# Substitutions in a minibinder against GstA

The target was glutathione S-transferase GstA from Enterobacteriaceae, possibly just one domain of it.

Target sequence: MRSWRRKLQYIDESLQDKQWLNGHRFTIADGYLFTVLRWAYAVKLNMEGYRHIEAWMKHIAARPSVAAALEAEGLK

Starting binder: SEAEELVRLFRAIQELAAPLEPFLNDPKSVKRLRRLLRVAGKDSAEDGDPQERRLAERFIKGIDRAKDADDIDRILDEVIEELQ

In silico complex, binder last:
Amino acid sequence: MRSWRRKLQYIDESLQDKQWLNGHRFTIADGYLFTVLRWAYAVKLNMEGYRHIEAWMKHIAARPSVAAALEAEGLK
Amino acid sequence: SEAEELVRLFRAIQELAAPLEPFLNDPKSVKRLRRLLRVAGKDSAEDGDPQERRLAERFIKGIDRAKDADDIDRILDEVIEELQ
């Protein structure tokens, strides 16, 4: 649990000046992390305080392809 | 390099996912994971250069065959190995 939150903090700080994880383009890393973090919300882990992750998740959810996939699974 | 950054990102993501897998390794959760990952793979293939496109297409092919989260983790291990 502590190690997990430390990794989240690291990712949150690294996203401060980036739209995507590598800073340049949307990659499969973005899709995988997005899905993993949606799982974390589903099991009610405390995700408060990771503002850059929150913004990054909104950007991914706004992609037309992702929005369609979320709707198809009933997950809006 | 970009490949080295992707390897570090994939490893970090695998580590974040590992504690959650026991809670989410049911068929419905796996189906949702596969759908989202397939979409991400297609987006990445469209935006990337030829090498990134080939990698994303291989990732999609593996995701289509995955039965559970362990299969997806194995596919990511293969992707990481190709980047190294």
């Amino acid at each position: 649990m502590r190690s997990w939150r430390r990794k989240l903090q690291y990712i949150d700080e690294s996203l401060q000046d980036k739209q995507w994880l590598n800073g340049h383009r949307f990659t499969i890393a973005d899709g995988y992390l997005f899905t993993v973090l949606r799982w974390a919300y589903a099991v009610k882990l405390n995700m408060e305080g990771y503002r850059h992750i929150e913004a990054w998740m909104k950007h991914i959810a706004a992609r037309p392809s992702v929005a369609a996939a979320l709707e198809a699974e009933g997950l809006k | 390099s970009e490949a080295e950054e992707l390897v570090r990102l994939f490893r970090a993501i695998q580590e974040l996912a590992a504690p959650l897998e026991p809670f989410l390794n049911d068929p419905k959760s796996v189906k949702r994971l596969r759908r989202l990952l397939r979409v991400a793979g297609k987006d990445s293939a469209e935006d990337g250069d030829p090498q990134e496109r080939r990698l994303a297409e291989r990732f999609i092919k593996g995701i289509d065959r995955a039965k559970d989260a362990d299969d997806i983790d194995r596919i990511l291990d293969e992707v990481i190995e190709e980047l190294q």

All structures and binding effects here were computed rather than measured, and may be mistaken.

## Helix 1 and helix 2

The first trial changed the binder's Leu9 to Ile and Leu37 to Arg, and ranked worse than the reference, meaning the best design so far. Position 9 kept its contact with target Leu21, while position 37 moved from target Tyr32 to Thr35 and Trp39. A charge may have been costly on that largely nonpolar surface.

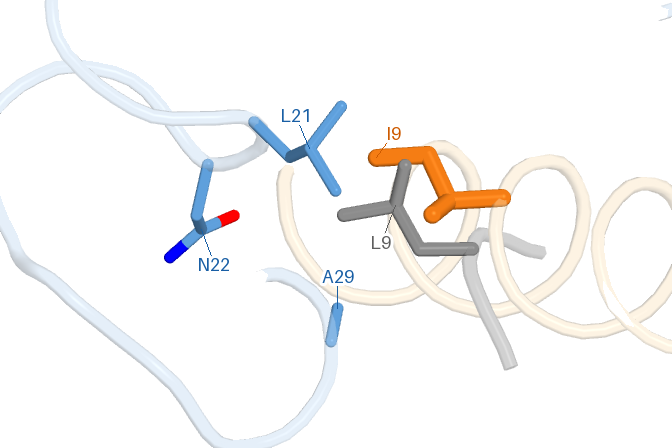
Leu9 to Ile, with the old side chain gray, the new one orange, and target Leu21, Asn22 and Ala29 blue. Throughout, dashed lines are the polar contacts of just the one model drawn; some don't hold up in repeat predictions, and the text doesn't count them.

Val39 to Ala with Leu55 to Ile was predicted to be tolerated. Valine had rested against target Ser65 and Val66, whereas the smaller alanine only grazed Ser65 and Ala69. Ile55 brushed target Ile28. As after every tie or loss, the reference stayed unchanged.

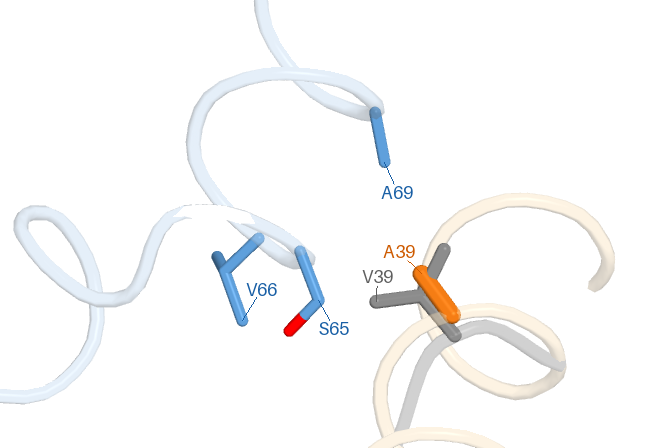
Val39 to Ala beside target Ser65, Val66 and Ala69.

Leu9 to Asn and Phe59 to Met together ranked about level. Asn9 stayed against target Leu21 and added hydrogen bonds to its backbone and to Asn22, while position 59 still met target Ile28. The new bonds may only have repaid the cost of taking an amide out of water.

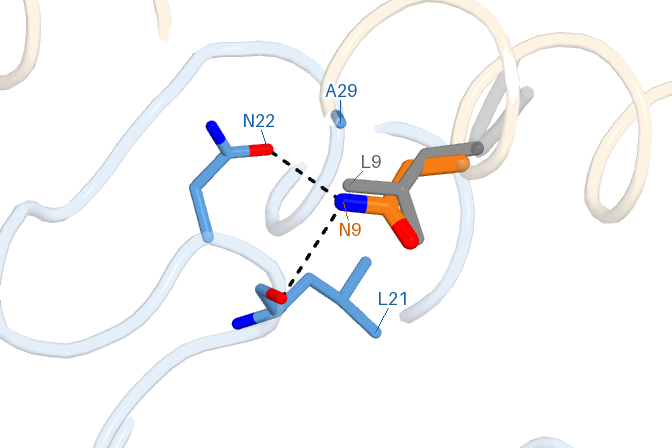
Leu9 to Asn with target Leu21, Asn22 and Ala29.

Arg32 to Ser, paired with Arg34 to Lys, made little predicted difference. Arg32 had reached target Glu73 and Leu75; serine gave up Leu75 but hydrogen-bonded to Glu73. Neither side chain at position 34 engaged the target consistently.

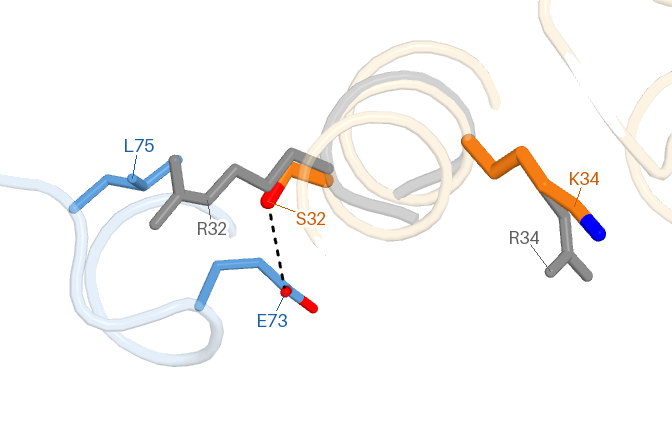
Arg32 to Ser and Arg34 to Lys, with target Glu73 and Leu75.

Gln14 to Arg with Leu16 to Phe left the ranking much the same. Arg14 picked up target Tyr32. Phe16 kept target Lys7 and Leu8, lost Trp4, and reached Ile11, Val36, Ala40 and Leu45. The binder's Phe10, Ile13 and Leu33 lost contacts, perhaps offsetting the ring's wider reach.

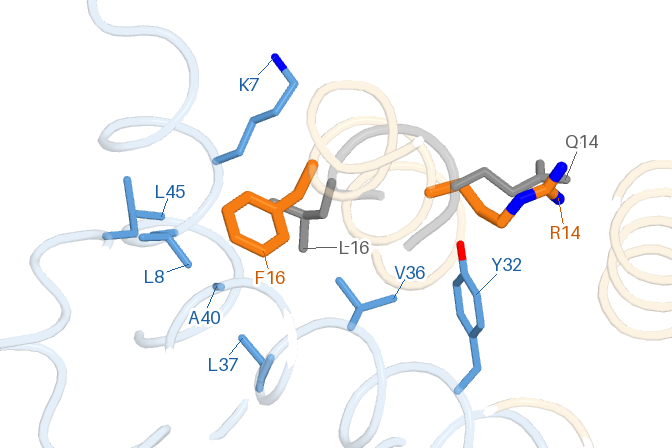
Leu16 to Phe and Gln14 to Arg among target Lys7, Leu8, Tyr32, Val36 and Leu45.

Leu6 to Glu plus Arg35 to Met was predicted to be neutral. Position 6 remained at the fringe. Methionine still lay against target Ala69 and Glu73 but could not form arginine's salt bridge to Glu73, suggesting that this bridge was dispensable.

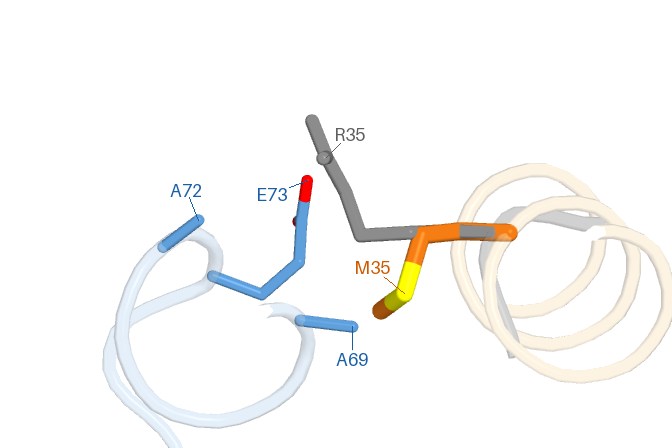
Arg35 to Met near target Ala69, Ala72 and Glu73.

## Around the target's Tyr32 and Trp39

Leu37 to Asn and Val39 to Thr brought a predicted gain, and both entered the reference. Leucine had simply leaned on target Tyr32; asparagine also hydrogen-bonded to that residue's backbone and to Thr35. Threonine, similar in shape to valine, kept target Ser65 and Val66. The new bonds were a plausible cause, although neither substitution was tested alone.

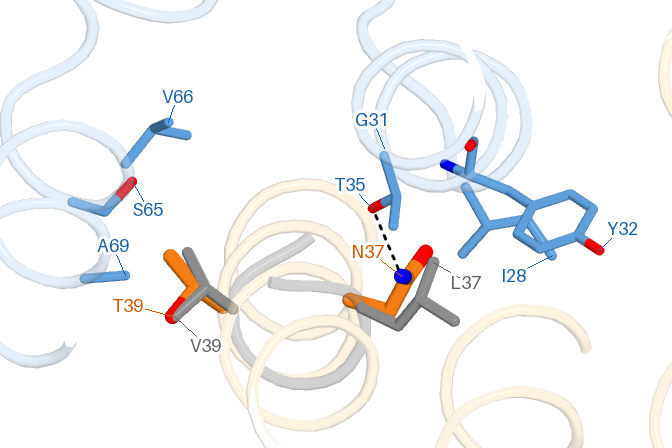
Leu37 to Asn and Val39 to Thr, with target Tyr32, Thr35, Ser65 and Val66.

Leu20 to Ser with Phe59 to Met ranked far worse. The binder could not be placed reliably, so its new contacts were unknown. Leu20 had covered target Val36, Trp39 and Ala40, and Phe59 had met Ile28 and Tyr32. Since Met59 had been tolerated earlier, suspicion fell on the small, polar serine facing a hydrophobic patch.

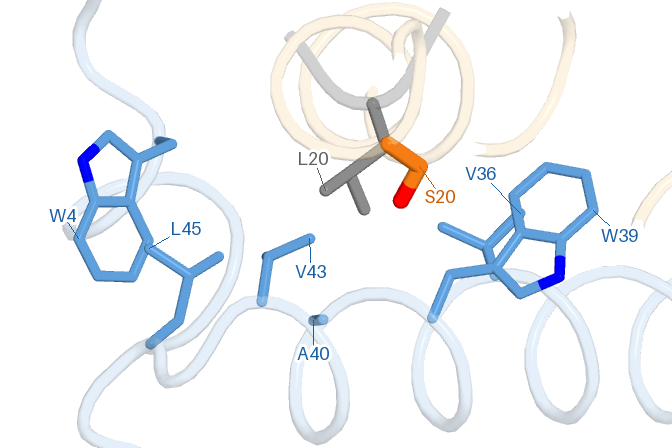
Leu20 to Ser, with target Val36, Trp39 and Ala40.

Phe10 to Ile and Pro19 to Tyr gave what was expected to be a weaker binder. Without its ring, position 10 kept target Ala29 but lost Ile28. Tyr19 retained target Trp4 and added Leu45, while the binder's Leu16 lost packing against Trp4 and Lys7. Either disturbance could have mattered.

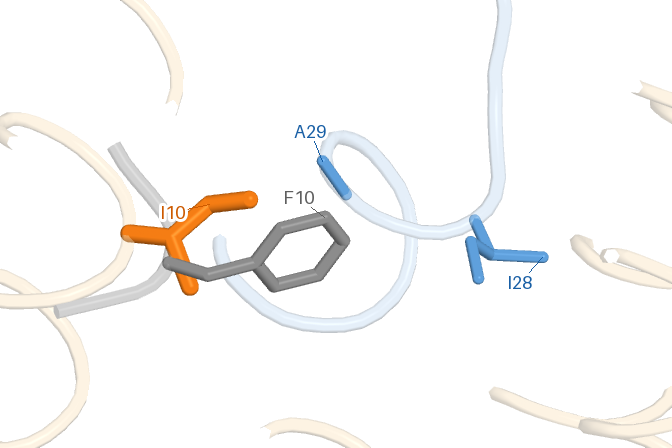
Phe10 to Ile beside target Ile28 and Ala29.

Phe23 to Pro with Glu52 to Tyr was predicted to be severely damaging. The phenyl ring had lain against target Trp39 and Val43, whereas proline scarcely reached Val43 and may also have strained helix 1. Tyr52 gave up glutamate's salt bridge to target Arg25 and found no lasting partner.

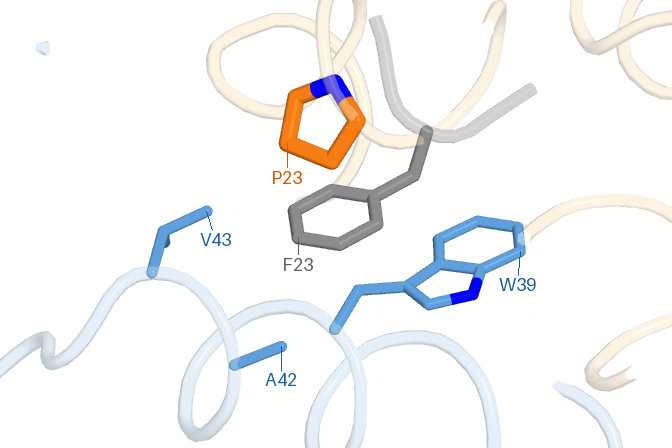
Phe23 to Pro near target Trp39, Ala42 and Val43.

Glu5 to Arg and Leu20 to Phe produced a large predicted gain, and both were carried forward. Phe20 kept leucine's contacts with target Val36, Trp39 and Ala40 and extended to Trp4. Position 5 went from skimming target Lys18 to having no stable partner, so fuller coverage of the hydrophobic patch seemed the likelier explanation, consistent with the serine result.

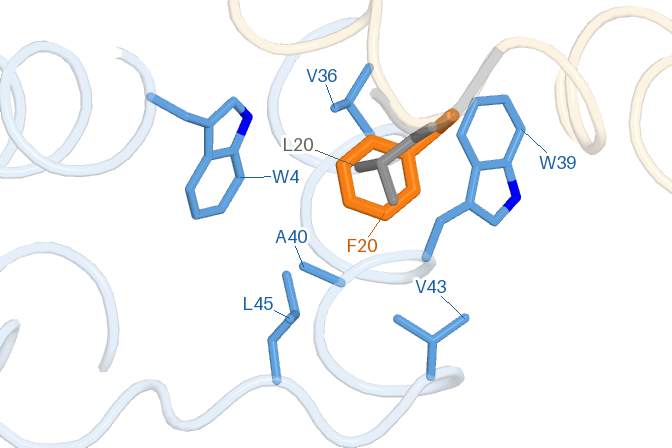
Leu20 to Phe among target Trp4, Val36, Trp39 and Ala40.

## The edges of the interface

Arg32 to Thr with Phe59 to His ranked worse. Threonine replaced a salt bridge to target Glu73 with a hydrogen bond and lost Leu75. The more polar histidine kept target Ile28 but lost Tyr32. The earlier tolerance of Ser32 pointed toward histidine, though Arg32 had no salt bridge to lose at that stage.

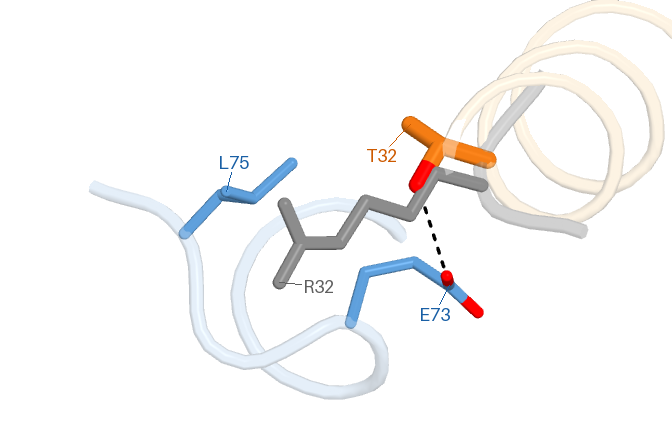
Arg32 to Thr beside target Glu73 and Leu75.

With Leu6 to Met and Pro19 to Asn, the design ranked better and became the reference. Met6 added target Leu21 to the existing Asn22 contact, and Asn19 stayed on target Trp4 while hydrogen-bonding to Ser3. The binder's Arg5 now bonded to the backbones of target Ser14 and Leu21. Together these may have outweighed losses that included Leu16's backbone hydrogen bond and Phe20's contact with target Trp4.

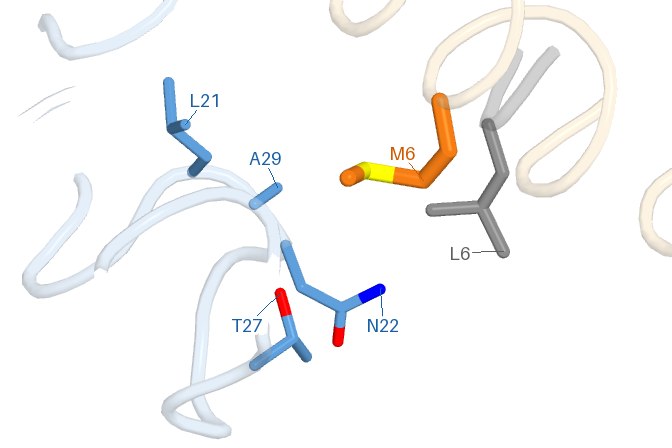
Leu6 to Met with target Leu21, Asn22, Thr27 and Ala29.

Glu2 to Asp and Glu15 to His were predicted to be tolerated. The shorter Asp2 lost a hydrogen bond to target Asn22, and His15 touched target Lys7 without the former salt bridge. Those polar links apparently contributed little.

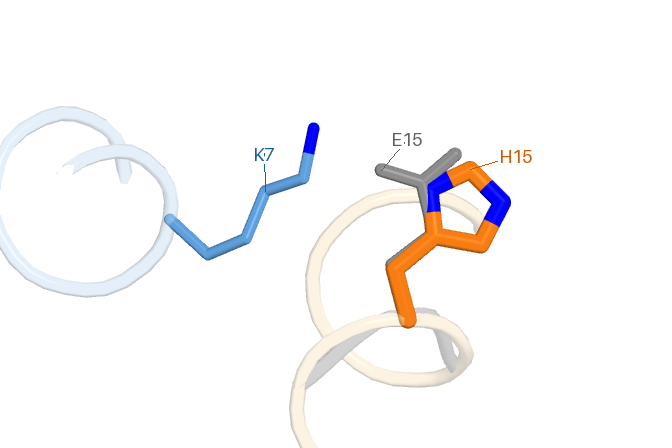
Glu15 to His beside target Lys7.

## Along the target's helices

Phe23 to Ile with Asn37 to Leu was a predicted loss. Ile23 held target Trp39 but no longer reached Val43. Leu37 touched target Tyr32, but its side chain could not make asparagine's hydrogen bonds to the Tyr32 backbone and Thr35.

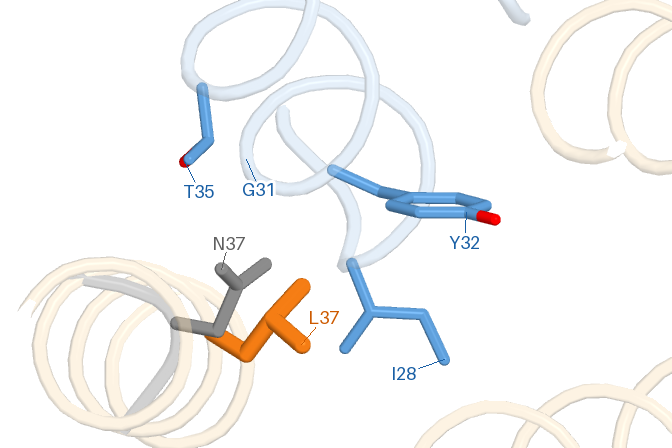
Asn37 to Leu with target Ile28, Gly31, Tyr32 and Thr35.

Phe23 to Ile, this time with Thr39 to Val, also ranked worse. Ile23 again lost target Val43, while position 39 kept target Ser65 and traded Ala69 for Val66. The shared isoleucine was the simplest explanation for both trials, leaving the separate value of Asn37 and Thr39 unsettled.

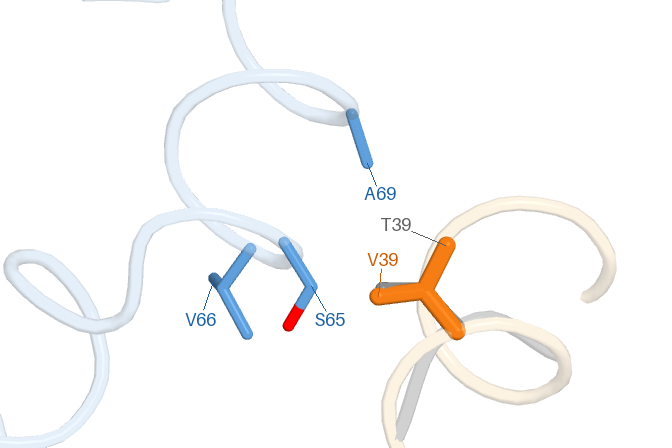
Thr39 to Val near target Ser65, Val66 and Ala69.

Leu16 to Tyr and Ile72 to Leu caused a large predicted loss, and the binder docked differently. Position 16 left target Trp4, Lys7, Leu8 and Val36 for Ser65, Ala68 and Ala69, while position 72 moved from target Tyr32 to Trp4 and Trp39. Phe16 had been tolerated, so tyrosine's hydroxyl may have suited the original pocket poorly, but contacts in a changed pose could not establish the cause.

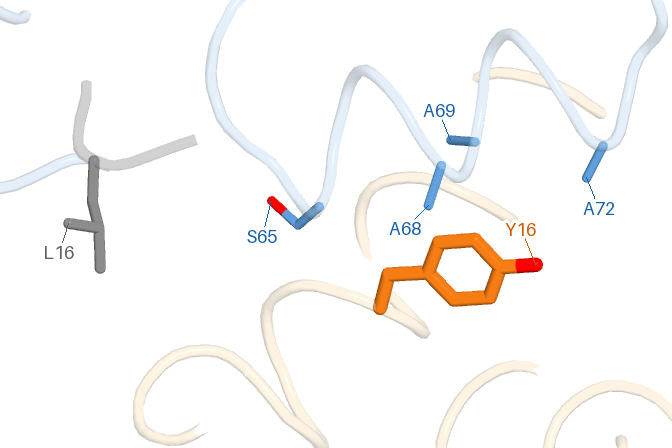
Leu16 to Tyr, with the old binder laid onto the new pose near target Ser65, Ala68, Ala69 and Ala72.

## What GstA wants from a binder

The best design ranked far better than the start. It carried Glu5 to Arg, Leu6 to Met, Pro19 to Asn, Leu20 to Phe, Leu37 to Asn and Val39 to Thr.

Final binder: SEAERMVRLFRAIQELAANFEPFLNDPKSVKRLRRLNRTAGKDSAEDGDPQERRLAERFIKGIDRAKDADDIDRILDEVIEELQ

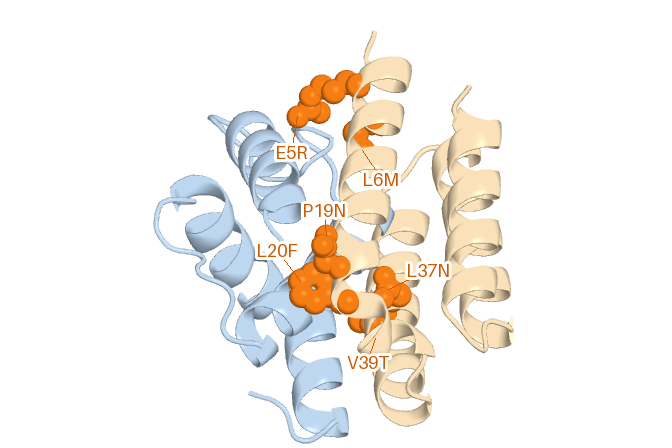
The final complex, with the target pale blue, the binder pale orange and the changed side chains as orange spheres.

The predictions favored a hydrophobic face on binder helix 1: Phe10 against target Ile28 and Ala29, Leu16 by Trp4 and Leu8, and above all the aromatic Phe20 and Phe23 over the patch formed by Val36, Trp39, Ala40 and Val43. On helix 2, they favored Asn37, a neutral amide that bonded to target Thr35 and the Tyr32 backbone, accompanied by Thr39. At the edges, the preferred combination placed Arg5 and Met6 near target Leu21 and Asn19 at Ser3. Salt bridges from binder positions 15 and 35 appeared replaceable.

The predictions argued against serine at binder position 20, proline or isoleucine at 23, arginine at 37 and tyrosine at 16, and more tentatively against isoleucine at 10 and histidine at 59. Because substitutions came in pairs, each of these preferences remained an inference.